A tyrosine on a β-strand of the Entamoeba biotin protein ligase C-terminal domain-containing protein is the meeting point for two heavy-chain loops of an antibody Fv. All structures and binding effects described here are computed rather than measured, and may be mistaken.

Target sequence: MEEGNVLGKIVKIQLIDNRCVVGTLEAVDHDGNLCIRHPYECRIIPPIKEGDKEIIDVVKMRSTVIPQGSWKSISIPNEQK

Starting Fv: VH: QVQLQESGPGLVKPSETLSLTCTVSGFSPNAHLDHWVRQAPGKGLEWLGVILLDVTTNYNTPFTSRLTISVDTSKNQFSLKLSSVTAADTAVYYCARDDGDGNVHWGQGTLVTVSS VL: EIVLTQSPDFQSVTPKEKVTITCRASQSIGSLLHWYQQKPDQSPKLLIKHASERVSGIPSRFSGSGSGTDFTLTINSLEAEDAATYYCQQVYLFWRTFGQGTKLEIK

Predicted complex (target, then binder):
Amino acid sequence: MEEGNVLGKIVKIQLIDNRCVVGTLEAVDHDGNLCIRHPYECRIIPPIKEGDKEIIDVVKMRSTVIPQGSWKSISIPNEQK
Amino acid sequence: QVQLQESGPGLVKPSETLSLTCTVSGFSPNAHLDHWVRQAPGKGLEWLGVILLDVTTNYNTPFTSRLTISVDTSKNQFSLKLSSVTAADTAVYYCARDDGDGNVHWGQGTLVTVSS
Amino acid sequence: EIVLTQSPDFQSVTPKEKVTITCRASQSIGSLLHWYQQKPDQSPKLLIKHASERVSGIPSRFSGSGSGTDFTLTINSLEAEDAATYYCQQVYLFWRTFGQGTKLEIK
């Protein structure tokens, strides 16, 4: 994947452990780590009470670095090219 | 500057579906959250639900069976549908965008009356 | 579920005095709390983001403080235009919660 093709865009990054991160790809460092500005992290919380739908927890994070090897895919939500 | 404007019918019959659209203008540089909030006459603010871009939603517990929030990215719009309405759903409805930097931009609100 | 409880529900105040409104969260939310002002027939107006960051254009008489579970909005020298209802909002969870509101009235 050529991470530079989406540099500066809002991306959804699928992590290897079923989480996702949504934010702006600000930089890719020399080691291939992804620097994400204004990230949201998404994860599934099973419902506590019967009949309630599955809740996806979204946590607002400070800028973060996603290590090389910890992610599967990058996509562009909301955007048309 | 981000600007939001609610639109939709101001009168809805009981048991029908309340449908509103929020049109957003202006540039949003970060991943954003889009919210619907309502306020019954003389009452406090009641959060209804949120959508993260077009990725995922969450709804306030009393509304999980009746509420849908969706996005039309081609029109820069997000929408509310609330089914099976009653007089208790009469309120001013606001749309709002959290810009990812802590700022929240609000529409001016639209009154929806549920009346037979 | 995060419940926000504001105090007081209502306060009648004299101009130029210091006003303090509190918001208590049912669990720790760090500094992830916003304060809003709402006048009749108007949209909520964001005053303070992240517990203590005054939004651009908000007068310096407004300030916010606190972290964890206890938060305070302070108006240092009340002006007549500050008569409004004030709400806290937690922004810790993806889903949001508002406090019940505090109505300020001018004597």
């Amino acid at each position: 994947m050529e991470e530079g093709n989406v540099l500066g865009k809002i991306v959804k990054i699928q992590l290897i452990d079923n989480r996702c991160v949504v934010g702006t790809l600000e930089a890719v460092d020399h080691d291939g780590n992804l620097c994400i500005r204004h990230p949201y992290e998404c994860r599934i919380i099973p419902p506590i009470k019967e009949g309630d739908k599955e809740i996806i927890d979204v946590v607002k994070m400070r800028s973060t670095v996603i290590p090389q090897g910890s992610w599967k895919s990058i996509s562009i939500p909301n955007e048309q090219k | 500057q981000v600007q939001l404007q609610e639109s939709g019918p101001g009168l809805v019959k009981p048991s029908e579906t309340l449908s509103l659209t929020c049109t957003v203008s202006g540039f949003s540089p970060n991943a954003h959250l889009d919210h619907w909030v309502r306020q019954a006459p003389g009452k406090g603010l009641e959060w209804l639900g949120v959508i993260l871009l077009d990725v995922t939603t969450n709804y306030n517990t009393p509304f999980t069976s009746r509420l849908t929030i969706s996005v039309d990215t081609s029109k820069n719009q997000f929408s509310l549908k609330l089914s099976s309405v009653t007089a208790a759903d009469t309120a001013v409805y606001y749309c709002a965008r959290d810009d990812g930097d802590g700022n929240v931009h609000w529409g001016q609100g639209t009154l929806v009356t549920v009346s037979s | 579920e995060i419940v926000l409880t504001q105090s007081p529900d209502f306060q009648s105040v004299t101009p130029k005095e210091k006003v303090t409104i509190t918001c208590r969260a049912s669990q720790s939310i760090g500094s992830l709390l916003h304060w809003y002002q709402q006048k009749p027939d108007q949209s909520p107006k964001l005053l303070i983001k992240h517990a203590s960051e005054r939004v651009s254009g908000i007068p310096s008489r407004f300030s916010g403080s606190g972290s964890g579970t206890d938060f305070t909005l302070t108006i240092n020298s009340l002006e007549a235009e500050d008569a409004a209802t004030y709400y806290c909002q937690q922004v810790y969870l993806f889903w949001r919660t508002f406090g019940q509101g505090t109505k300020l009235e001018i004597k």

Binder residues are marked HC (heavy chain) or LC (light chain), and numbering runs sequentially along each chain. At the start, HC A31, L33 and L52 gather around target Y40, and HC N30 hydrogen-bonds to target H38. CDR-H2 also reaches target K12, I56, P77 and N78, while the CDR-H3 backbone bonds to target K60. Each variant is built on the current lead, initially this Fv.

For HC T56S + LC F94L, predicted affinity is severely compromised. In the current lead, HC T56 in CDR-H2 rests on target I56, and LC F94 in CDR-L3 on target V58. Both mutations trim nonpolar surface facing aliphatic residues, a plausible cost, but no reliable pose emerges to confirm it.

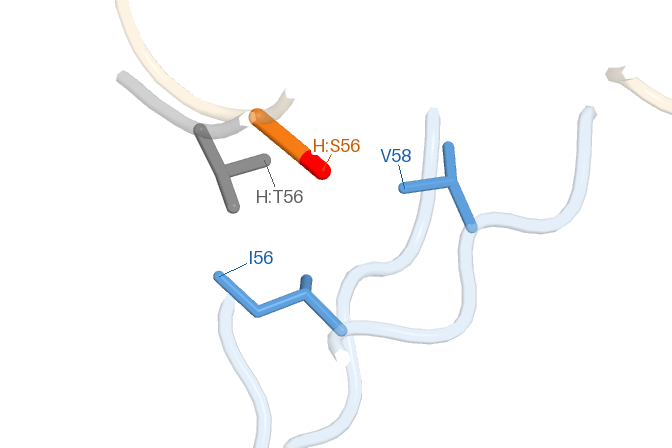
HC T56S beside target I56 and V58, with the old side chain gray, the new one orange and target residues blue. Here and below, any dashes link polar atoms that lie close in one sampled model; the text counts only contacts that most of the models share.

The binder with HC A31V + T56N is predicted to fall far short of the current lead. Valine adds branching where HC A31, in CDR-H1, meets target Y40, and asparagine puts a polar amide by target I56. The variant cannot be placed with confidence, and either mutation could be responsible.

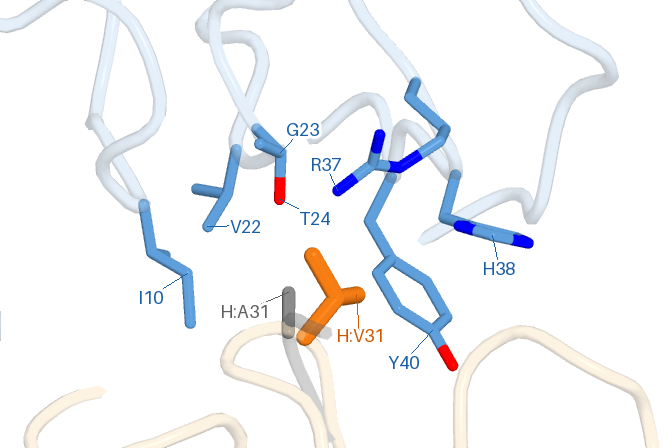
HC A31V laid onto the earlier pose, near target V22, T24, H38 and Y40.

Should the binder carry HC H32S + V55E, its affinity is expected to fall steeply. HC H32 has no steady target contact, though it may support CDR-H1. HC V55 in CDR-H2 lies against target K12 and P77. Glutamate might pair with the lysine but is costly to bury, and the model settles on no dependable pose.

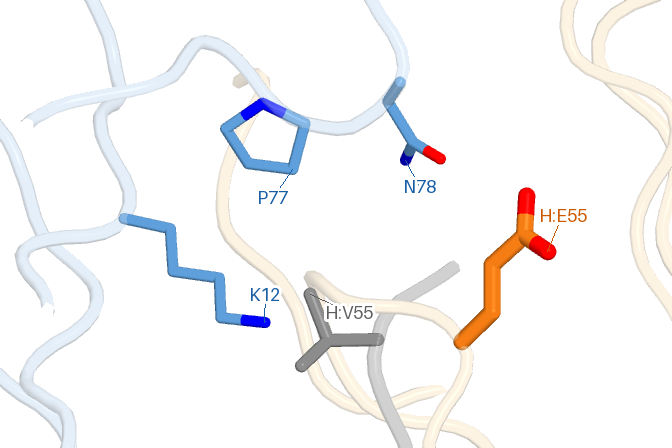
HC V55E laid onto the earlier pose, with target K12, P77 and N78.

Set against the current lead, HC T56F roughly matches it in predicted binding. The ring keeps the contact with target I56 and adds target C20 and C42. There is evidently room for it, but the extra contacts bring no clear benefit, and threonine stays.

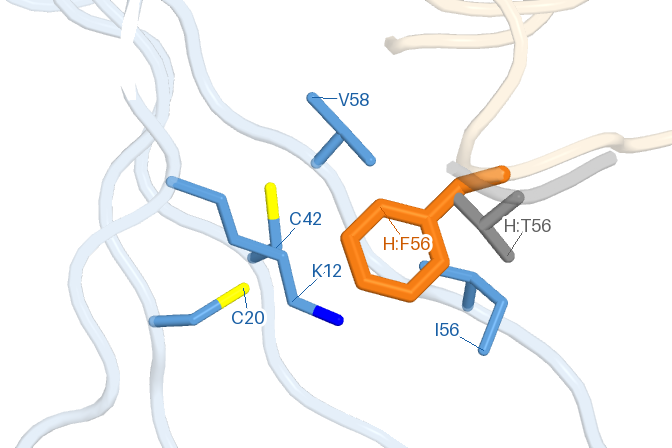
HC T56F with target C20, C42 and I56.

For HC V55Y, the prediction is greatly weakened binding. No trustworthy pose remains, but this lone mutation suggests that the space by target K12 and P77 suits a compact valine better than a long phenolic side chain.

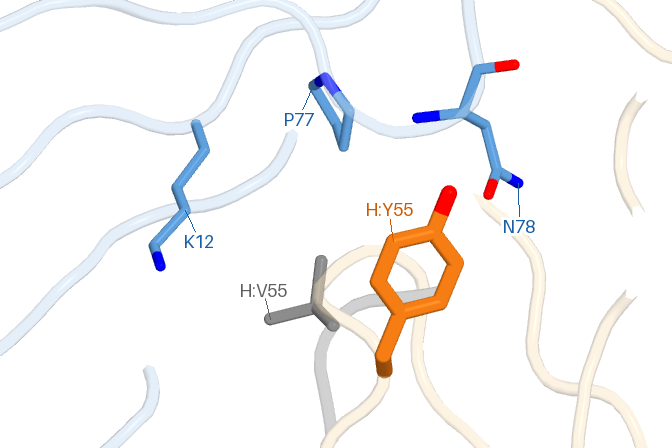
HC V55Y laid onto the earlier pose, near target K12, P77 and N78.

Computed affinity for HC A31W + V55W is badly compromised. Indoles replace small side chains that face target Y40 and target K12 and P77, respectively. Crowding is a likely cause, although the bound arrangement is uncertain.

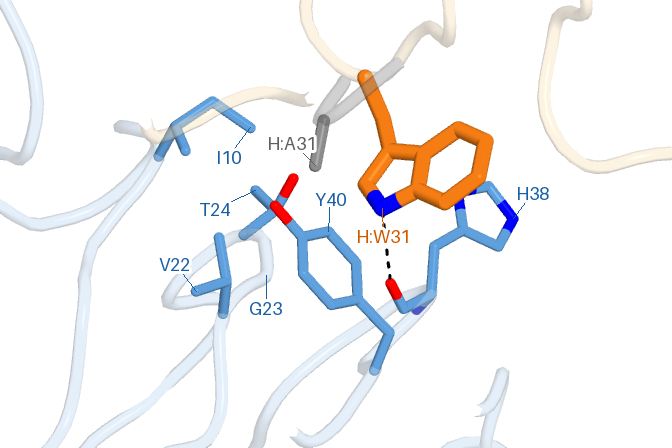
HC A31W among target I10, V22, H38 and Y40.

The binder with HC D54L is predicted to underperform the current lead. This CDR-H2 aspartate hydrogen-bonds to the backbone of target N78, which a leucine side chain cannot do. Leucine instead meets target V11, K12, I76 and P77 in a shifted pose. Contacts form elsewhere, but HC V55 leaves target P77 and framework HC T73 leaves target N78. The new packing apparently fails to replace a polar anchor.

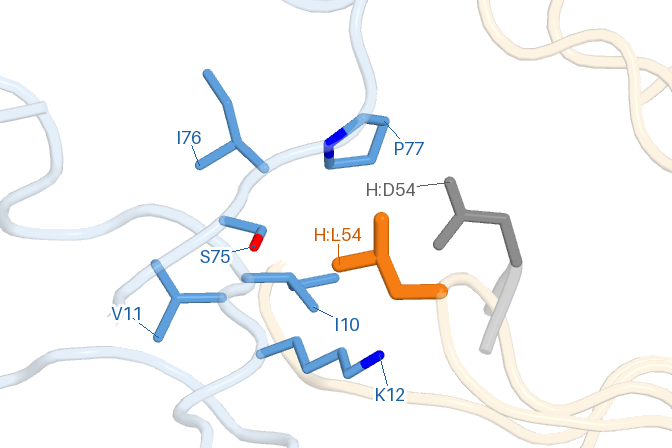
HC D54L with target V11, K12, I76 and P77, the old binder laid onto the new pose.

With HC L33Y + N58F, affinity is expected to drop sharply. HC L33 in CDR-H1 leans on target Y40, whereas HC N58 in CDR-H2 only grazes target I55 and I56. Both become bulkier aromatics, and without a credible pose their effects cannot be told apart.

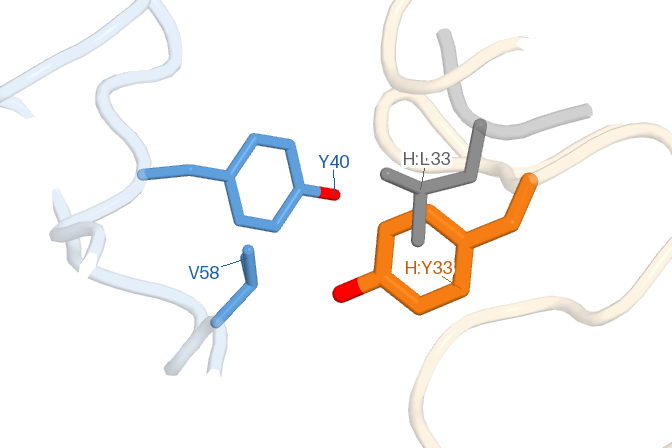
HC L33Y with target Y40 and V58.

The pair HC A31Y + G100A stands far below the current lead in predicted binding. Tyrosine may crowd target Y40, while alanine could restrict the CDR-H3 backbone that bonds to target K60. The modelled complex is too uncertain to decide between them.

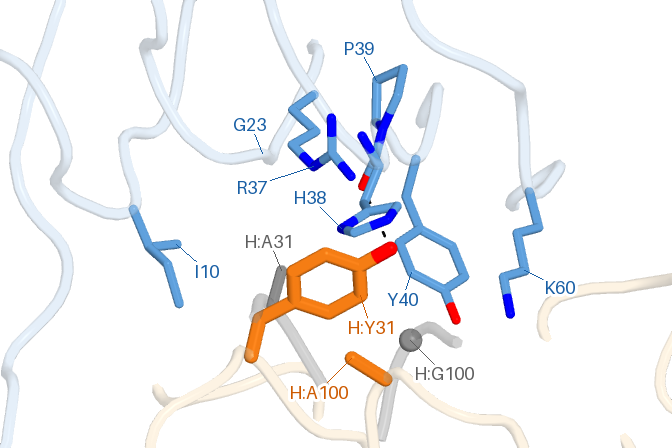
HC A31Y + G100A with target H38, Y40 and K60.

For LC L93R + F94S, the prediction is improved binding, and this variant becomes the current lead. In CDR-L3, serine keeps the contact that phenylalanine made with target V58. Arginine brushes target D57 and V59, where leucine brushed V58, and HC N58 gains a hydrogen bond to the backbone of target I56. A positive charge near target D57 may help, but neither mutation is tested alone.

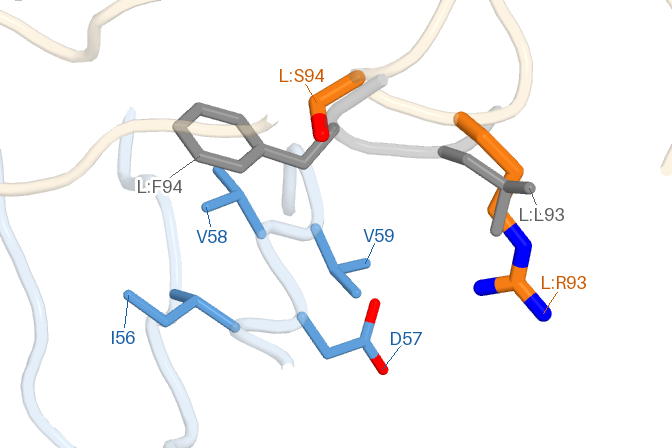
LC L93R + F94S beside target I56, D57, V58 and V59.

Predicted affinity for HC A31M is heavily compromised. No convincing pose is found, but here the loss belongs to this position alone. The alanine methyl seems to fit against target Y40 in a way that even a flexible longer chain cannot.

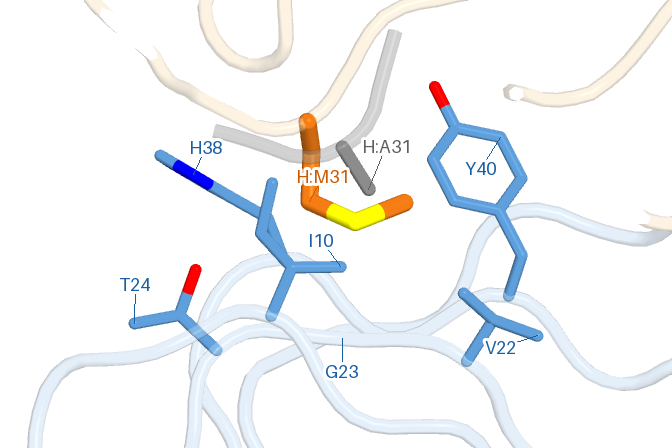
HC A31M among target I10, V22, T24, H38 and Y40.

The binder with HC T56F, now alongside the altered CDR-L3, is predicted to outbind the current lead and replaces it. Where threonine met only target I56, the ring spreads along target I56, D57 and V58. LC S94 trades its contact with target V58 for side-chain and backbone hydrogen bonds to target D57, while HC N58 loses its bond. The same mutation was neutral earlier, so its value appears to depend on its light-chain neighbours.

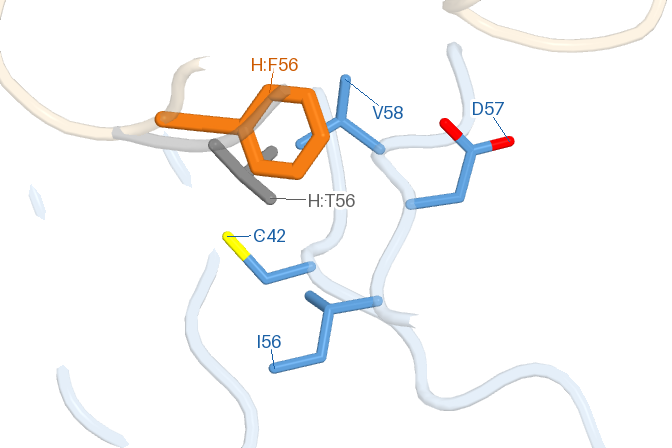
HC T56F with target C42, I56, D57 and V58.

Should the binder carry HC N30I + A31Y, its modelled affinity falls a long way. Isoleucine cannot make the hydrogen bonds that HC N30 now directs from CDR-H1 to target T24 and H38, and tyrosine again enlarges HC A31. No firm pose shows which matters more.

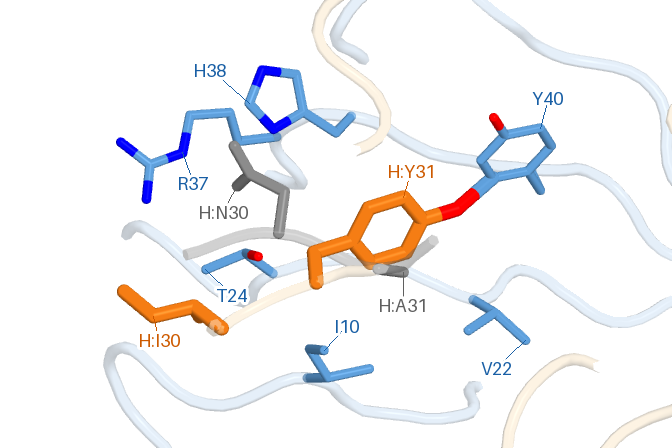
HC N30I + A31Y near target T24, H38 and Y40.

Compared with the current lead, HC A31Q is predicted to bind far less well. Glutamine reaches beyond target Y40 to I10, G23 and H38 and hydrogen-bonds to target T24, but HC N30 loses its own bond to that threonine. The added contacts seem a poor exchange for disturbing a neighbour.

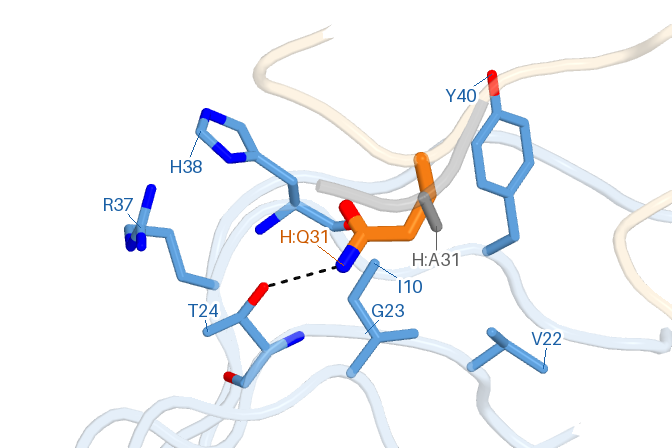
HC A31Q with target I10, G23, T24, H38 and Y40.

For HC N58M, predicted binding is essentially unchanged, and the mutation is not kept. Asparagine skims target I56, and methionine skims I56 and D57, as befits a peripheral position. HC V55 loses contact with target K12, and HC T73 loses a hydrogen bond to target N78, at no evident cost.

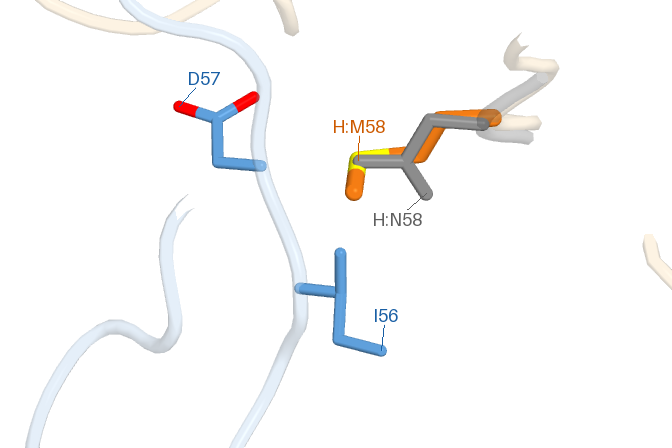
HC N58M beside target I56 and D57.

Computed affinity for HC F56S + D101S is greatly reduced. HC S56 retains only target I56, and in CDR-H3 HC S101 gives up the aspartate's contact with target H38. LC S94 loses its bonds to target D57, and LC W95 leaves target I55. This fits a role for the ring in organizing CDR-L3, though the CDR-H3 mutation may share the blame.

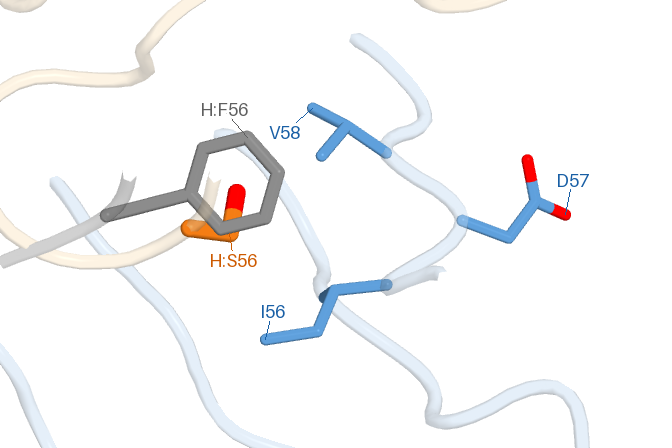
HC F56S with target I56, D57 and V58.

The binder with HC N30L + A31I is predicted to trail the current lead by a wide margin. Leucine abandons the hydrogen bonds to target T24 and H38 for contact with target K9 and I10. Isoleucine extends from target Y40 to I10, V22, G23 and H38. The pose shifts and HC F56 loses target D57, suggesting that bulk in CDR-H1 unsettles the wider interface.

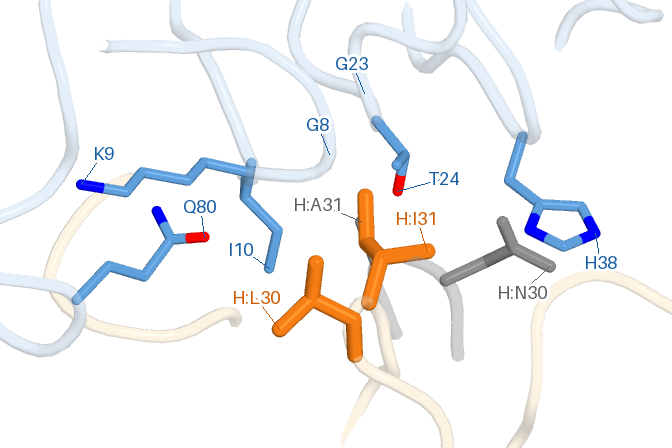
HC N30L + A31I near target K9, I10, T24 and H38.

Should the binder carry HC G100D + LC W95K, its affinity is expected to rise, and both mutations are kept. HC D100 preserves the glycine's backbone bond to target K60 and adds contact with target H38. In CDR-L3, lysine makes no steady contact where tryptophan lay on target I55 and D57. The backbones of HC D99 and D54 gain bonds to target K60 and N78, respectively, while HC L52 leaves target V22. The polar gains may outweigh the lost packing, but the credit cannot be divided.

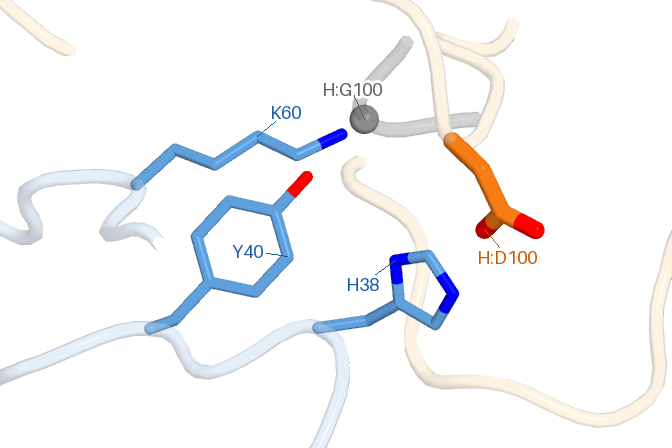
HC G100D with target H38, Y40 and K60.

The best design overall carries HC T56F + G100D and LC L93R + F94S + W95K. It is predicted to bind far better than the start, with a confidently modelled interface.

Final Fv: VH: QVQLQESGPGLVKPSETLSLTCTVSGFSPNAHLDHWVRQAPGKGLEWLGVILLDVFTNYNTPFTSRLTISVDTSKNQFSLKLSSVTAADTAVYYCARDDDDGNVHWGQGTLVTVSS VL: EIVLTQSPDFQSVTPKEKVTITCRASQSIGSLLHWYQQKPDQSPKLLIKHASERVSGIPSRFSGSGSGTDFTLTINSLEAEDAATYYCQQVYRSKRTFGQGTKLEIK

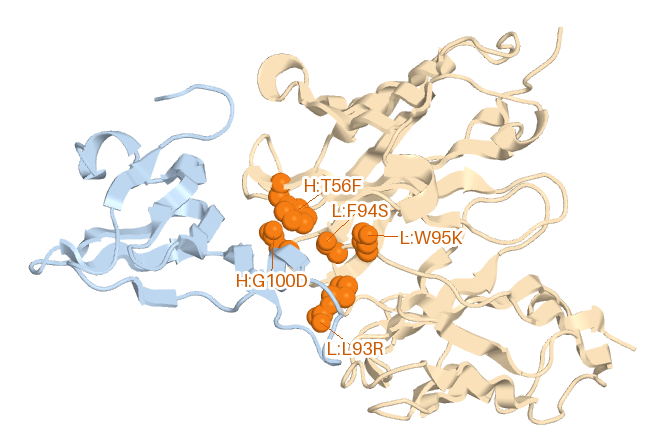
The final complex, with the target pale blue, the binder pale orange and side chains that differ from the start as orange spheres.

Against this target, the predictions favor a close aliphatic fit around target Y40, made by a small HC A31 with HC L33 and L52. They also favor a compact HC V55 against target K12, V22 and P77. Polar anchors surround this packing: HC N30 bonds to target T24, HC D54 to target N78, and the backbones of HC D99 and D100 to target K60. Along target I56 to V58, the preferred arrangement is an aromatic HC F56 together with LC R93 and a small polar LC S94 that bonds to target D57. HC N58 tolerates methionine, and LC W95 appears dispensable alongside HC D100. The changes to avoid are enlarging HC A31, placing an aromatic at HC V55, and trading the hydrogen bond of HC D54, or probably those of HC N30, for hydrophobic contact.